# Shaping a minibinder against a DinB family protein

The target is a DinB family protein from Pseudomonadota, possibly a single domain of it.

Target sequence: MPNSTLLSLFRYKAWADGELLDALATLDAAQYGEAHHTALRIFNHIHVVDAIFKGNLLGEPHGFSATNTPETPTLAALRSAIGKLDAWYLDYVASLSQADGEAVLSFNFVDGDKGQMNRAEMLLHLVTHGGYHRGAIGRLLVQCGITPPRDTLTTFLHRSEPERRGG

Starting minibinder sequence: MEKIFKGLSKQQLMDLAIYLENFLLESGDYDLFKPLMKISDAGDSEKIIEFFAKHEGKLEKAMRKFFKRNGLEYKR

The two are predicted to dock like this:
């Protein structure tokens, strides 16, 4: 049986990623070029880590030698890549049995250190790691006069399932 | 400081810059993350080396790990 809390967390992550991409799209890159570029670098780091962990979760090579790329993608390219990977994770988590989630994997971090975590822990890392760095992007947006999205699990749950409020 | 980076190709130097950029980002040191990112984007090898030398105290452990991973000798 799939872990319904983990699925809710990845639905939240996909929603939060989309909301932040939308907010970033409103930032005038000509006026705020340094902040816009910094935000793309941080967001690309989130995405690359998600892609690395996909490989580790599947036991497949991911092809990255670092947790970011030398080139910074455009916002449009990042939106497409993040959207595809978030959708993949939703399908992966939805089909993940409890036993497979508890299975311990051994893998290497890109810096060569060994890692050992079960799949559920690896997936929880991606949710918390993404949130940590989205917060940094949100602060950049504030500094540029843009209100960042209200990036919380409680907001997501009550917007997507408003019946929760009525009991 | 030039001795530490002697023998690094431009590609290796840029790879080191990205590695250290990520180290700074993950540690929350935005004061160093932002200028390194800017210098790296410009591809300014001299400023990159100056940055590494200026901040060696903060960066040394991470740089040694990168050097070891890549079979490079960290000579002070």
């Amino acid at each position: 049986m799939p872990n319904s809390t983990l699925l809710s967390l990845f639905r939240y992550k996909a929603w939060a990623d989309g909301e932040l991409l939308d907010a970033l799209a409103t930032l005038d890159a000509a006026q705020y070029g340094e902040a816009h570029h910094t935000a793309l670098r941080i967001f690309n780091h989130i995405h690359v880590v998600d892609a690395i962990f996909k490989g580790n979760l599947l036991g497949e090579p991911h092809g990255f030698s670092a947790t970011n790329t030398p080139e910074t993608p455009t916002l449009a390219a990042l939106r497409s890549a993040i959207g595809k990977l978030d959708a993949w994770y939703l399908d992966y988590v939805a089909s993940l049995s409890q036993a497979d989630g508890e299975a311990v994997l051994s893998f290497n971090f890109v810096d060569g250190d060994k890692g050992q975590m079960n799949r559920a822990e690896m997936l929880l890392h991606l949710v918390t790691h993404g949130g940590y760095h989205r917060g940094a992007i949100g602060r950049l947006l504030v500094q540029c006069g843009i209100t960042p999205p209200r990036d919380t699990l409680t907001t997501f749950l009550h917007r997507s399932e408003p019946e929760r409020r009525g009991g | 400081m030039e001795k530490i980076f002697k023998g690094l190709s431009k590609q290796q130097l840029m790879d080191l810059a990205i590695y250290l950029e990520n180290f700074l980002l993950e540690s929350g040191d935005y004061d160093l993350f932002k200028p390194l990112m800017k210098i790296s984007d410009a591809g300014d090898s001299e400023k990159i080396i100056e940055f590494f030398a200026k901040h060696e105290g903060k960066l040394e452990k991470a740089m040694r790990k990168f050097f070891k991973r890549n079979g490079l000798e960290y000579k002070r």

All structures and outcomes here are computed, so statements about binding describe the quality of a predicted interface and rest on no experiment.

## Binder positions 22 and 30

The first mutant carries N22S in helix 1 and Y30W in helix 2. Neither Asn22 nor Tyr30 has assignable contacts, because the starting binder cannot be placed reliably on the target. The pair is predicted to strengthen binding, and this mutant becomes the template, the best design so far. Ser22 hydrogen-bonds to target Thr67, while Trp30 rests against target Ile42 and Ala136. Either contact could help settle the binder.

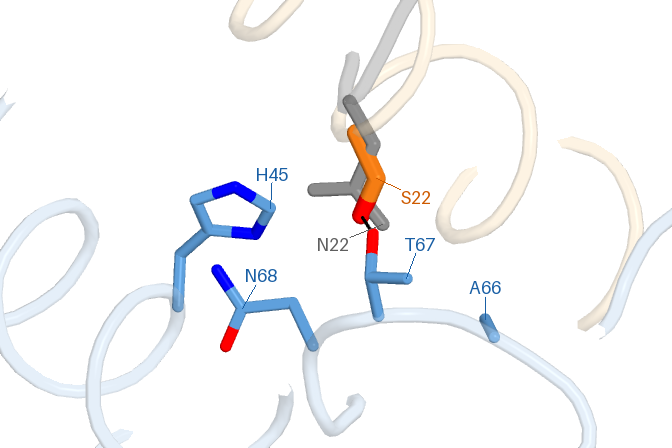
N22S near target His45, Thr67 and Asn68, with the old side chain in gray, the new one in orange and target residues in blue. Here and below, any dashes link polar atoms that lie close in one sampled model; only those that persist from model to model count as bonds in the text.

Next, S22N and W30Y reverse those changes at target Thr67, Ile42 and Ala136, and K34M replaces a lysine with no consistent partner. This is expected to hurt. The binder again lacks a dependable placement, which suggests that at least one of the reversed changes holds it in position.

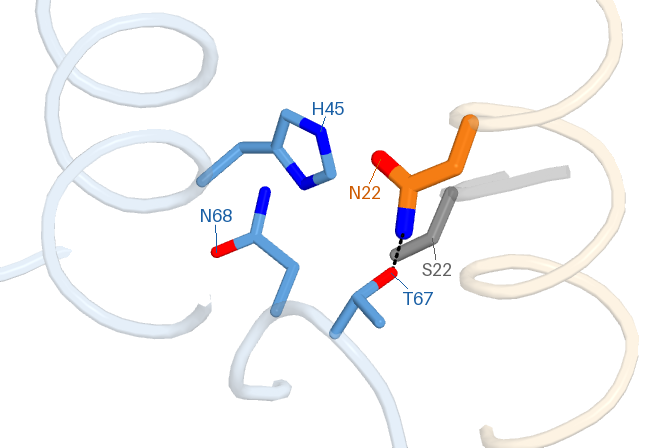
S22N beside target His45, Thr67 and Asn68.

## Leu25 and the binder's charged contacts

L25V shortens a helix 1 leucine lying against target Ile42, His45 and His133, and D41R replaces a helix 2 aspartate hydrogen-bonded to target His37. Predicted binding weakens sharply. No reliable complex emerges. Valine may lack the necessary reach, or the long, positive arginine may suit the His37 site poorly.

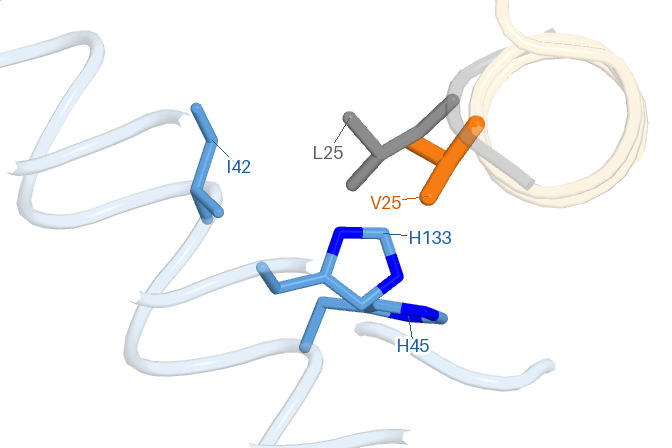
L25V overlaid on the template's pose, with target Ile42, His45 and His133.

L25Q alters the same leucine, together with E26W at a glutamate that hydrogen-bonds to target His45 and His129. The combination is predicted to be strongly deleterious. The binder's position becomes uncertain, plausibly because a polar amide replaces a hydrophobic contact and a bulky ring replaces a hydrogen-bond acceptor.

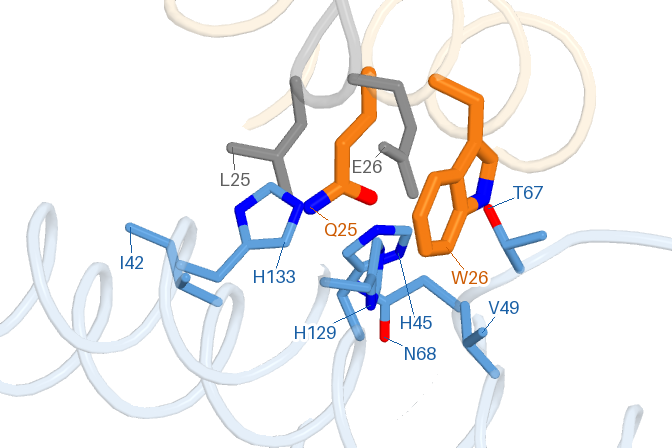
L25Q and E26W overlaid on the template's pose, near target Ile42, His45, His129 and His133.

E21T and R69L act on separate helices. Binder Glu21 forms a salt bridge with target Arg41, and Arg69, in helix 3, hydrogen-bonds to the backbone of target Val110. These changes are expected to hurt badly. No trustworthy placement remains, perhaps because neither new side chain can reproduce the old polar interaction.

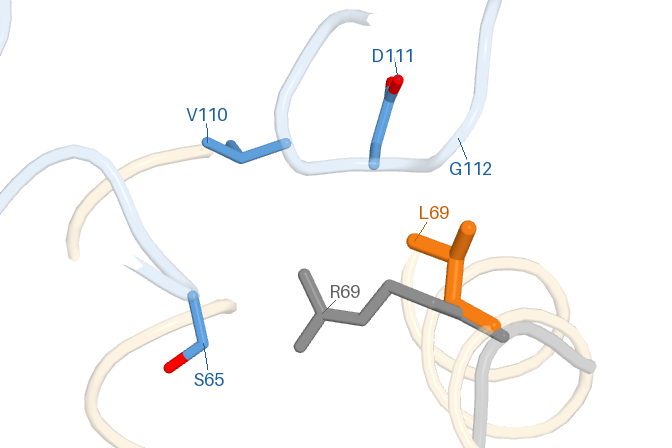
R69L overlaid on the template's pose, with target Ser65, Val110 and Asp111.

## The binder's periphery and the target's loops

I4S, in a binder loop, and S40A, in helix 2, replace residues that make no lasting contact with the target. The pair is predicted to be beneficial, and both enter the template. Ser4 and Ala40 have no regular partners either, so the contacts do not explain the gain.

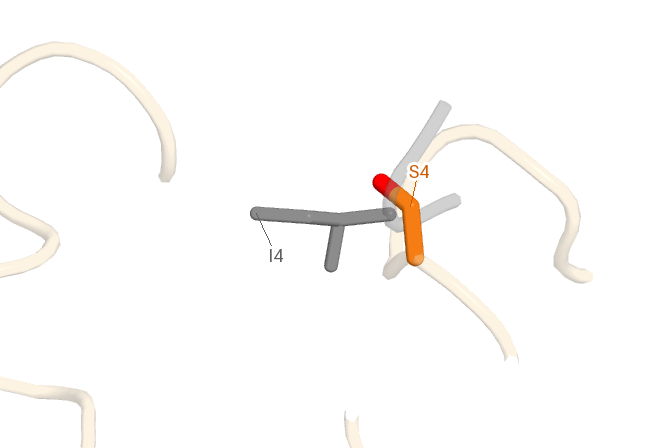
I4S, with no target residue near enough to be drawn.

I18L changes a helix 1 residue resting on target Thr69 and Pro70, while R76S changes the binder's last residue, which has no stable contact. The predicted effect is about neutral, and the template stays. Leu18 additionally reaches target Ala66 and Asn68, but binder Ser22 loses its close fit against target Thr67. The two effects may cancel.

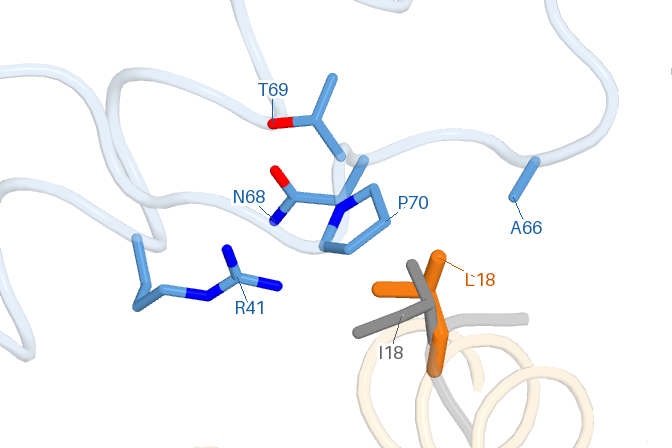
I18L beside target Ala66, Asn68, Thr69 and Pro70.

I18L appears again, now with W30Y and R69K. In the template, Ile18 touches target Thr69 and Pro70, Trp30 touches target Ile42 and Ala136, and Arg69 hydrogen-bonds to the target backbone at Ser65 and Val110. This set is expected to help, and all three changes are carried forward.

Leu18 makes the same trade as before. Tyr30 keeps target Ala136, and binder Phe33 takes over the contact with target Ile42. Lys69 preserves the backbone bonds and lies against target Asp111, whose charge complements its own. Since I18L brings no gain in the previous mutant, the benefit may depend on its new companions. Tryptophan is evidently dispensable here, which hints that Ser22 matters in the first mutant.

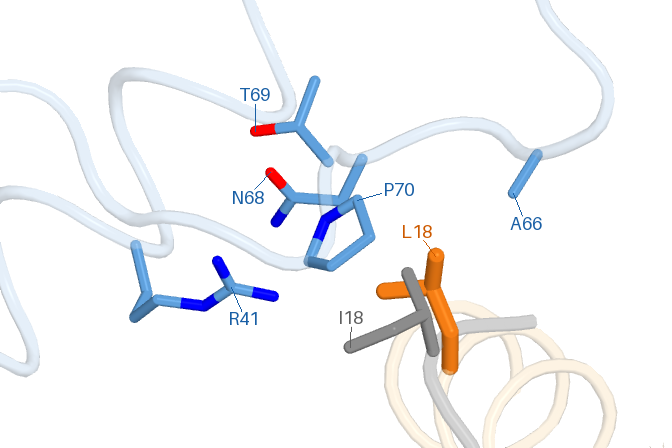
I18L with target Arg41 and the loop residues Ala66, Asn68, Thr69 and Pro70.

## The target's histidines

E26A, S27E and N70H come together. Binder Glu26 now hydrogen-bonds to target His45, His129 and His133, whereas Ser27 only grazes target Tyr132 and Asn70 has no steady partner. Binding is predicted to weaken greatly. None of the new residues holds a contact, and the binder shifts, separating Leu25 from target Ile42 and Lys69 from target Asp111. Loss of the Glu26 carboxylate is the likeliest cause, and a glutamate one position along does not stand in for it.

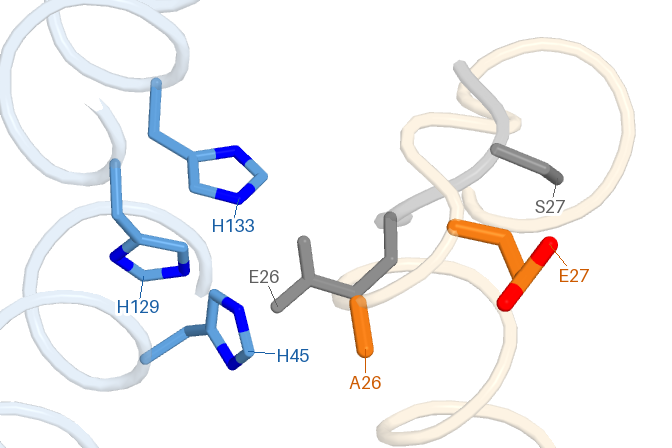
E26A and S27E near target His45, His129 and His133.

E26T replaces the same glutamate, alongside M37D and D41N. Binder Met37 lies across target His37, Thr38 and Arg41, and binder Asp41 hydrogen-bonds to that histidine. The mutant is predicted to be deleterious. Thr26 makes a backbone hydrogen bond with target Tyr132, and Asn41 hardly reaches target His37. Binder Asp37 gains a hydrogen bond to target His37 and a salt bridge to target Arg41, which may partly offset the bonds lost at position 26.

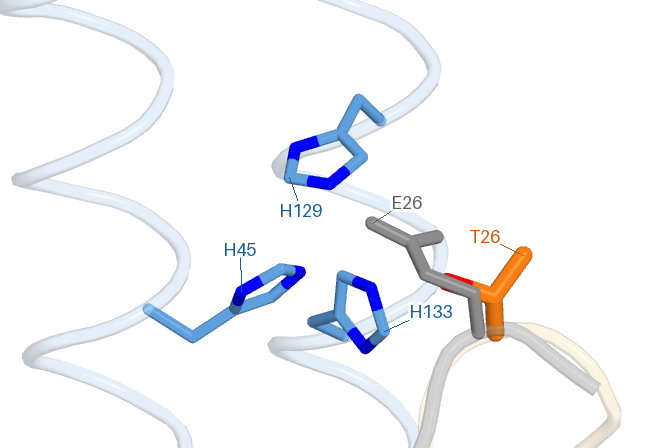
E26T with target His45, His129 and His133.

Another mutant combines L25T, G28I and D41L. Leu25 sits against target Ile42, His45 and His133, the binder's loop residue Gly28 skims target Tyr132, and Asp41 bonds to target His37. The changes are expected to hurt considerably. Thr25 loses His133, and Leu41 cannot make the side-chain hydrogen bond. New packing of binder Ile28, Tyr30 and Phe33 against target Tyr132, Ile42 and Thr38, respectively, apparently fails to compensate.

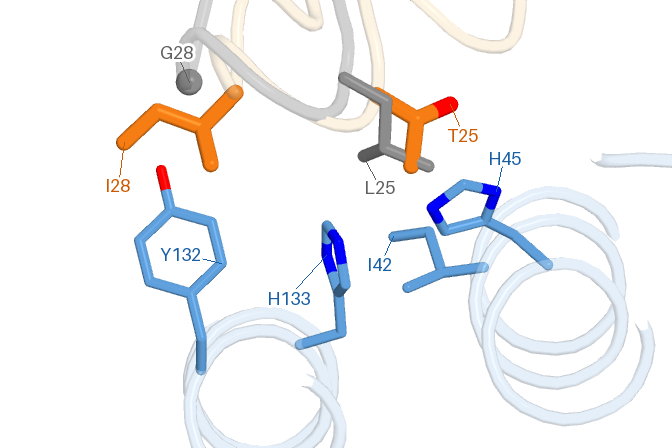
L25T and G28I among target Ile42, His45, Tyr132 and His133.

L25E changes that leucine again, while K65R replaces a helix 3 lysine salt-bridged to target Asp111 and Asp113. A large loss of binding is predicted. Arg65 keeps the salt bridges, though not the packing against Asp111, and Glu25 loses target His133. Suspicion falls mainly on position 25, where a charge now lies against the target's hydrophobic Ile42.

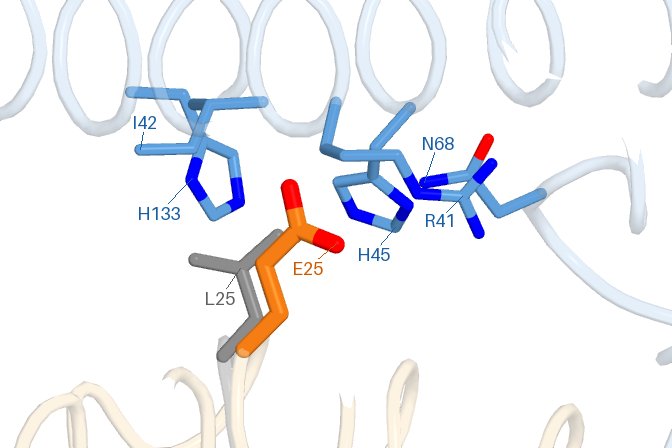
L25E near target Arg41, Ile42, His45 and His133.

## The start of binder helix 2

L25V is now paired with Y30A, trimming both the leucine at target Ile42, His45 and His133 and the tyrosine at target Ala136. This is predicted to be highly deleterious. Val25 reaches only His45, and Ala30 has no persistent contact. Binder Phe33 picks up target Thr38, while Lys65 loosens against target Asp111. The smaller side chains probably leave the surface around Ile42 and Ala136 poorly covered.

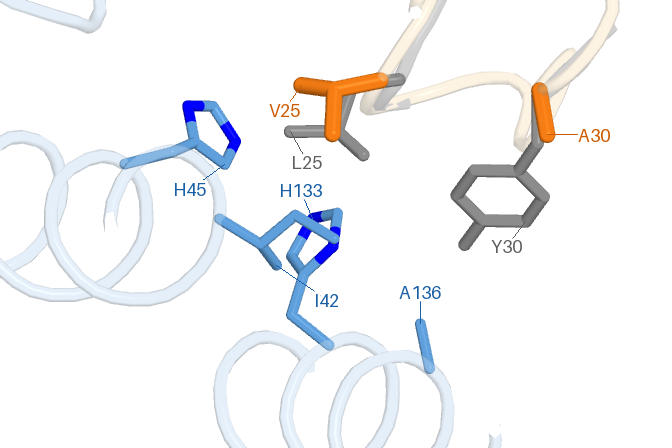
L25V and Y30A with target Ile42, His45, His133 and Ala136.

Y30H exchanges the ring resting on target Ala136, and K34L replaces a lysine that just brushes target Thr38. Together they are predicted to weaken binding. Leu34 settles against Thr38, but His30 scarcely meets Ala136. The smaller, more polar ring may cost more than the leucine adds.

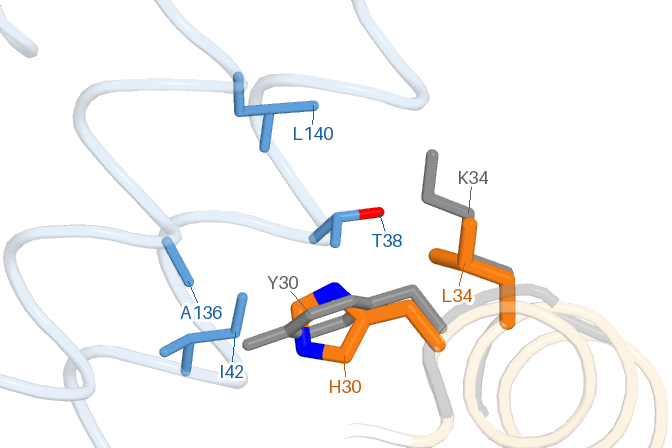
Y30H and K34L near target Thr38, Ile42, Ala136 and Leu140.

K34E reverses the charge of that lysine beside target Thr38, and I39M changes a helix 2 residue without a regular partner. The pair is expected to help and joins the template. Glu34 only grazes target Thr38 and Leu140, and Met39 makes no lasting contact. Altered electrostatics or helix stability could contribute, but the contacts offer no clear explanation.

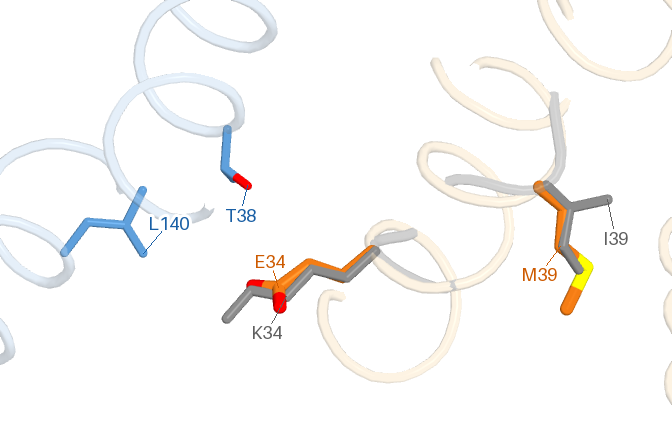
K34E and I39M, with target Thr38 and Leu140.

## The contact face of binder helix 1

S22H and E26Y replace the serine hydrogen-bonded to target Thr67 and the glutamate bonded to target His45, His129 and His133. Modelled binding weakens markedly. The binder can no longer be docked with confidence, possibly because the rings crowd sites that suit a small hydroxyl and a carboxylate.

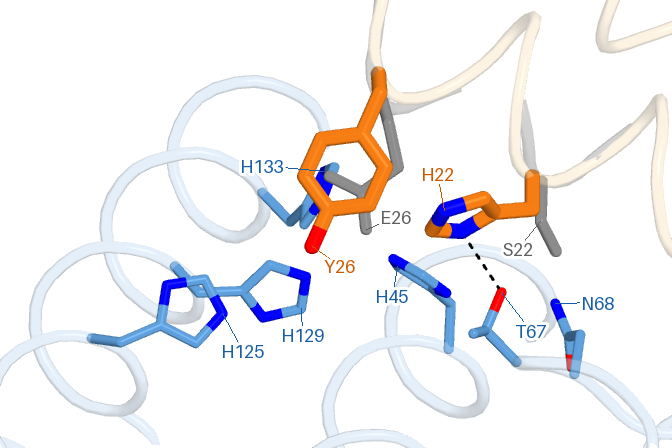
S22H and E26Y near target His45, Thr67, His129 and His133.

S22L and S27V alter two binder serines, the first bonded to target Thr67 and the second in faint contact with target Tyr132. The predicted effect is severely deleterious. No dependable complex forms even though Glu26 is present. As with asparagine and histidine at position 22, leucine may be too large, although each is tested only alongside other changes.

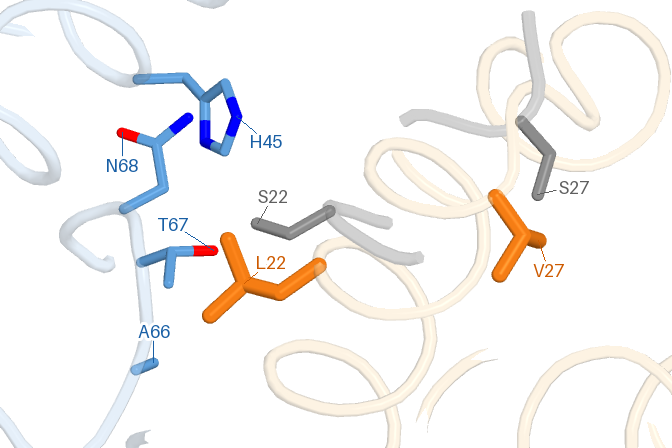
S22L and S27V overlaid on the template's pose, near target His45, Ala66, Thr67 and Asn68.

Y19D replaces a tyrosine lying against target Asp111, and E26A removes the carboxylate facing the target's histidines. These changes are expected to hurt substantially. Asp19 merely skims target Ser65 and Ala66, and Ala26 has no stable partner. Binder Tyr30 gains contact with target Ile42 and a hydrogen bond to target His133, seemingly too little to replace what is lost.

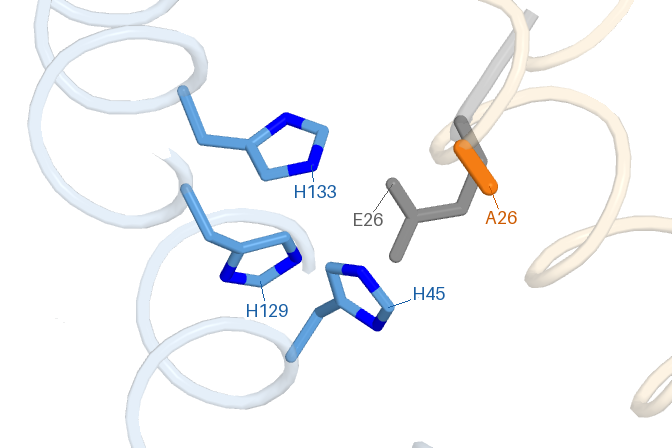
E26A beside target His45, His129 and His133.

## The whole interface

The best design is the template that acquires K34E and I39M. It also carries I4S, I18L, N22S, S40A and R69K, and is predicted to bind far better than the start, with a confidently modelled interface.

Final sequence: MEKSFKGLSKQQLMDLALYLESFLLESGDYDLFEPLMKMADAGDSEKIIEFFAKHEGKLEKAMRKFFKKNGLEYKR

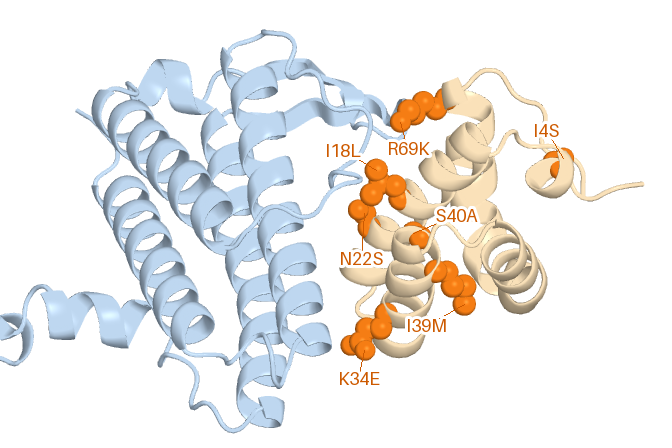
The final complex, with the target in pale blue, the binder in pale orange and side chains that differ from the start as orange spheres.

The predictions favor an interface centered on binder helix 1: a small hydroxyl at position 22 for target Thr67, leucine at 25 across target Ile42, His45 and His133, and glutamate at 26 for target His45, His129 and His133. Around these, Leu18 covers the target loop near Pro70, Tyr19 meets target Asp111, and Glu21 pairs with target Arg41.

On helix 2, they favor a large aromatic at 30 over target Ala136, hydrophobic Phe33 and Met37 along the target helix bearing His37 and Ile42, Lys38 opposite target Glu34, and Asp41 bonded to target His37. Helix 3 supplies positive side chains, at 65 for target Asp111 and Asp113 and at 69 for the target backbone at Ser65 and Val110.

Because every mutant combines changes, these preferences remain inferences. The predictions argue most consistently against enlarging Ser22, making Leu25 shorter or polar, and replacing Glu26, even when new contacts appear elsewhere.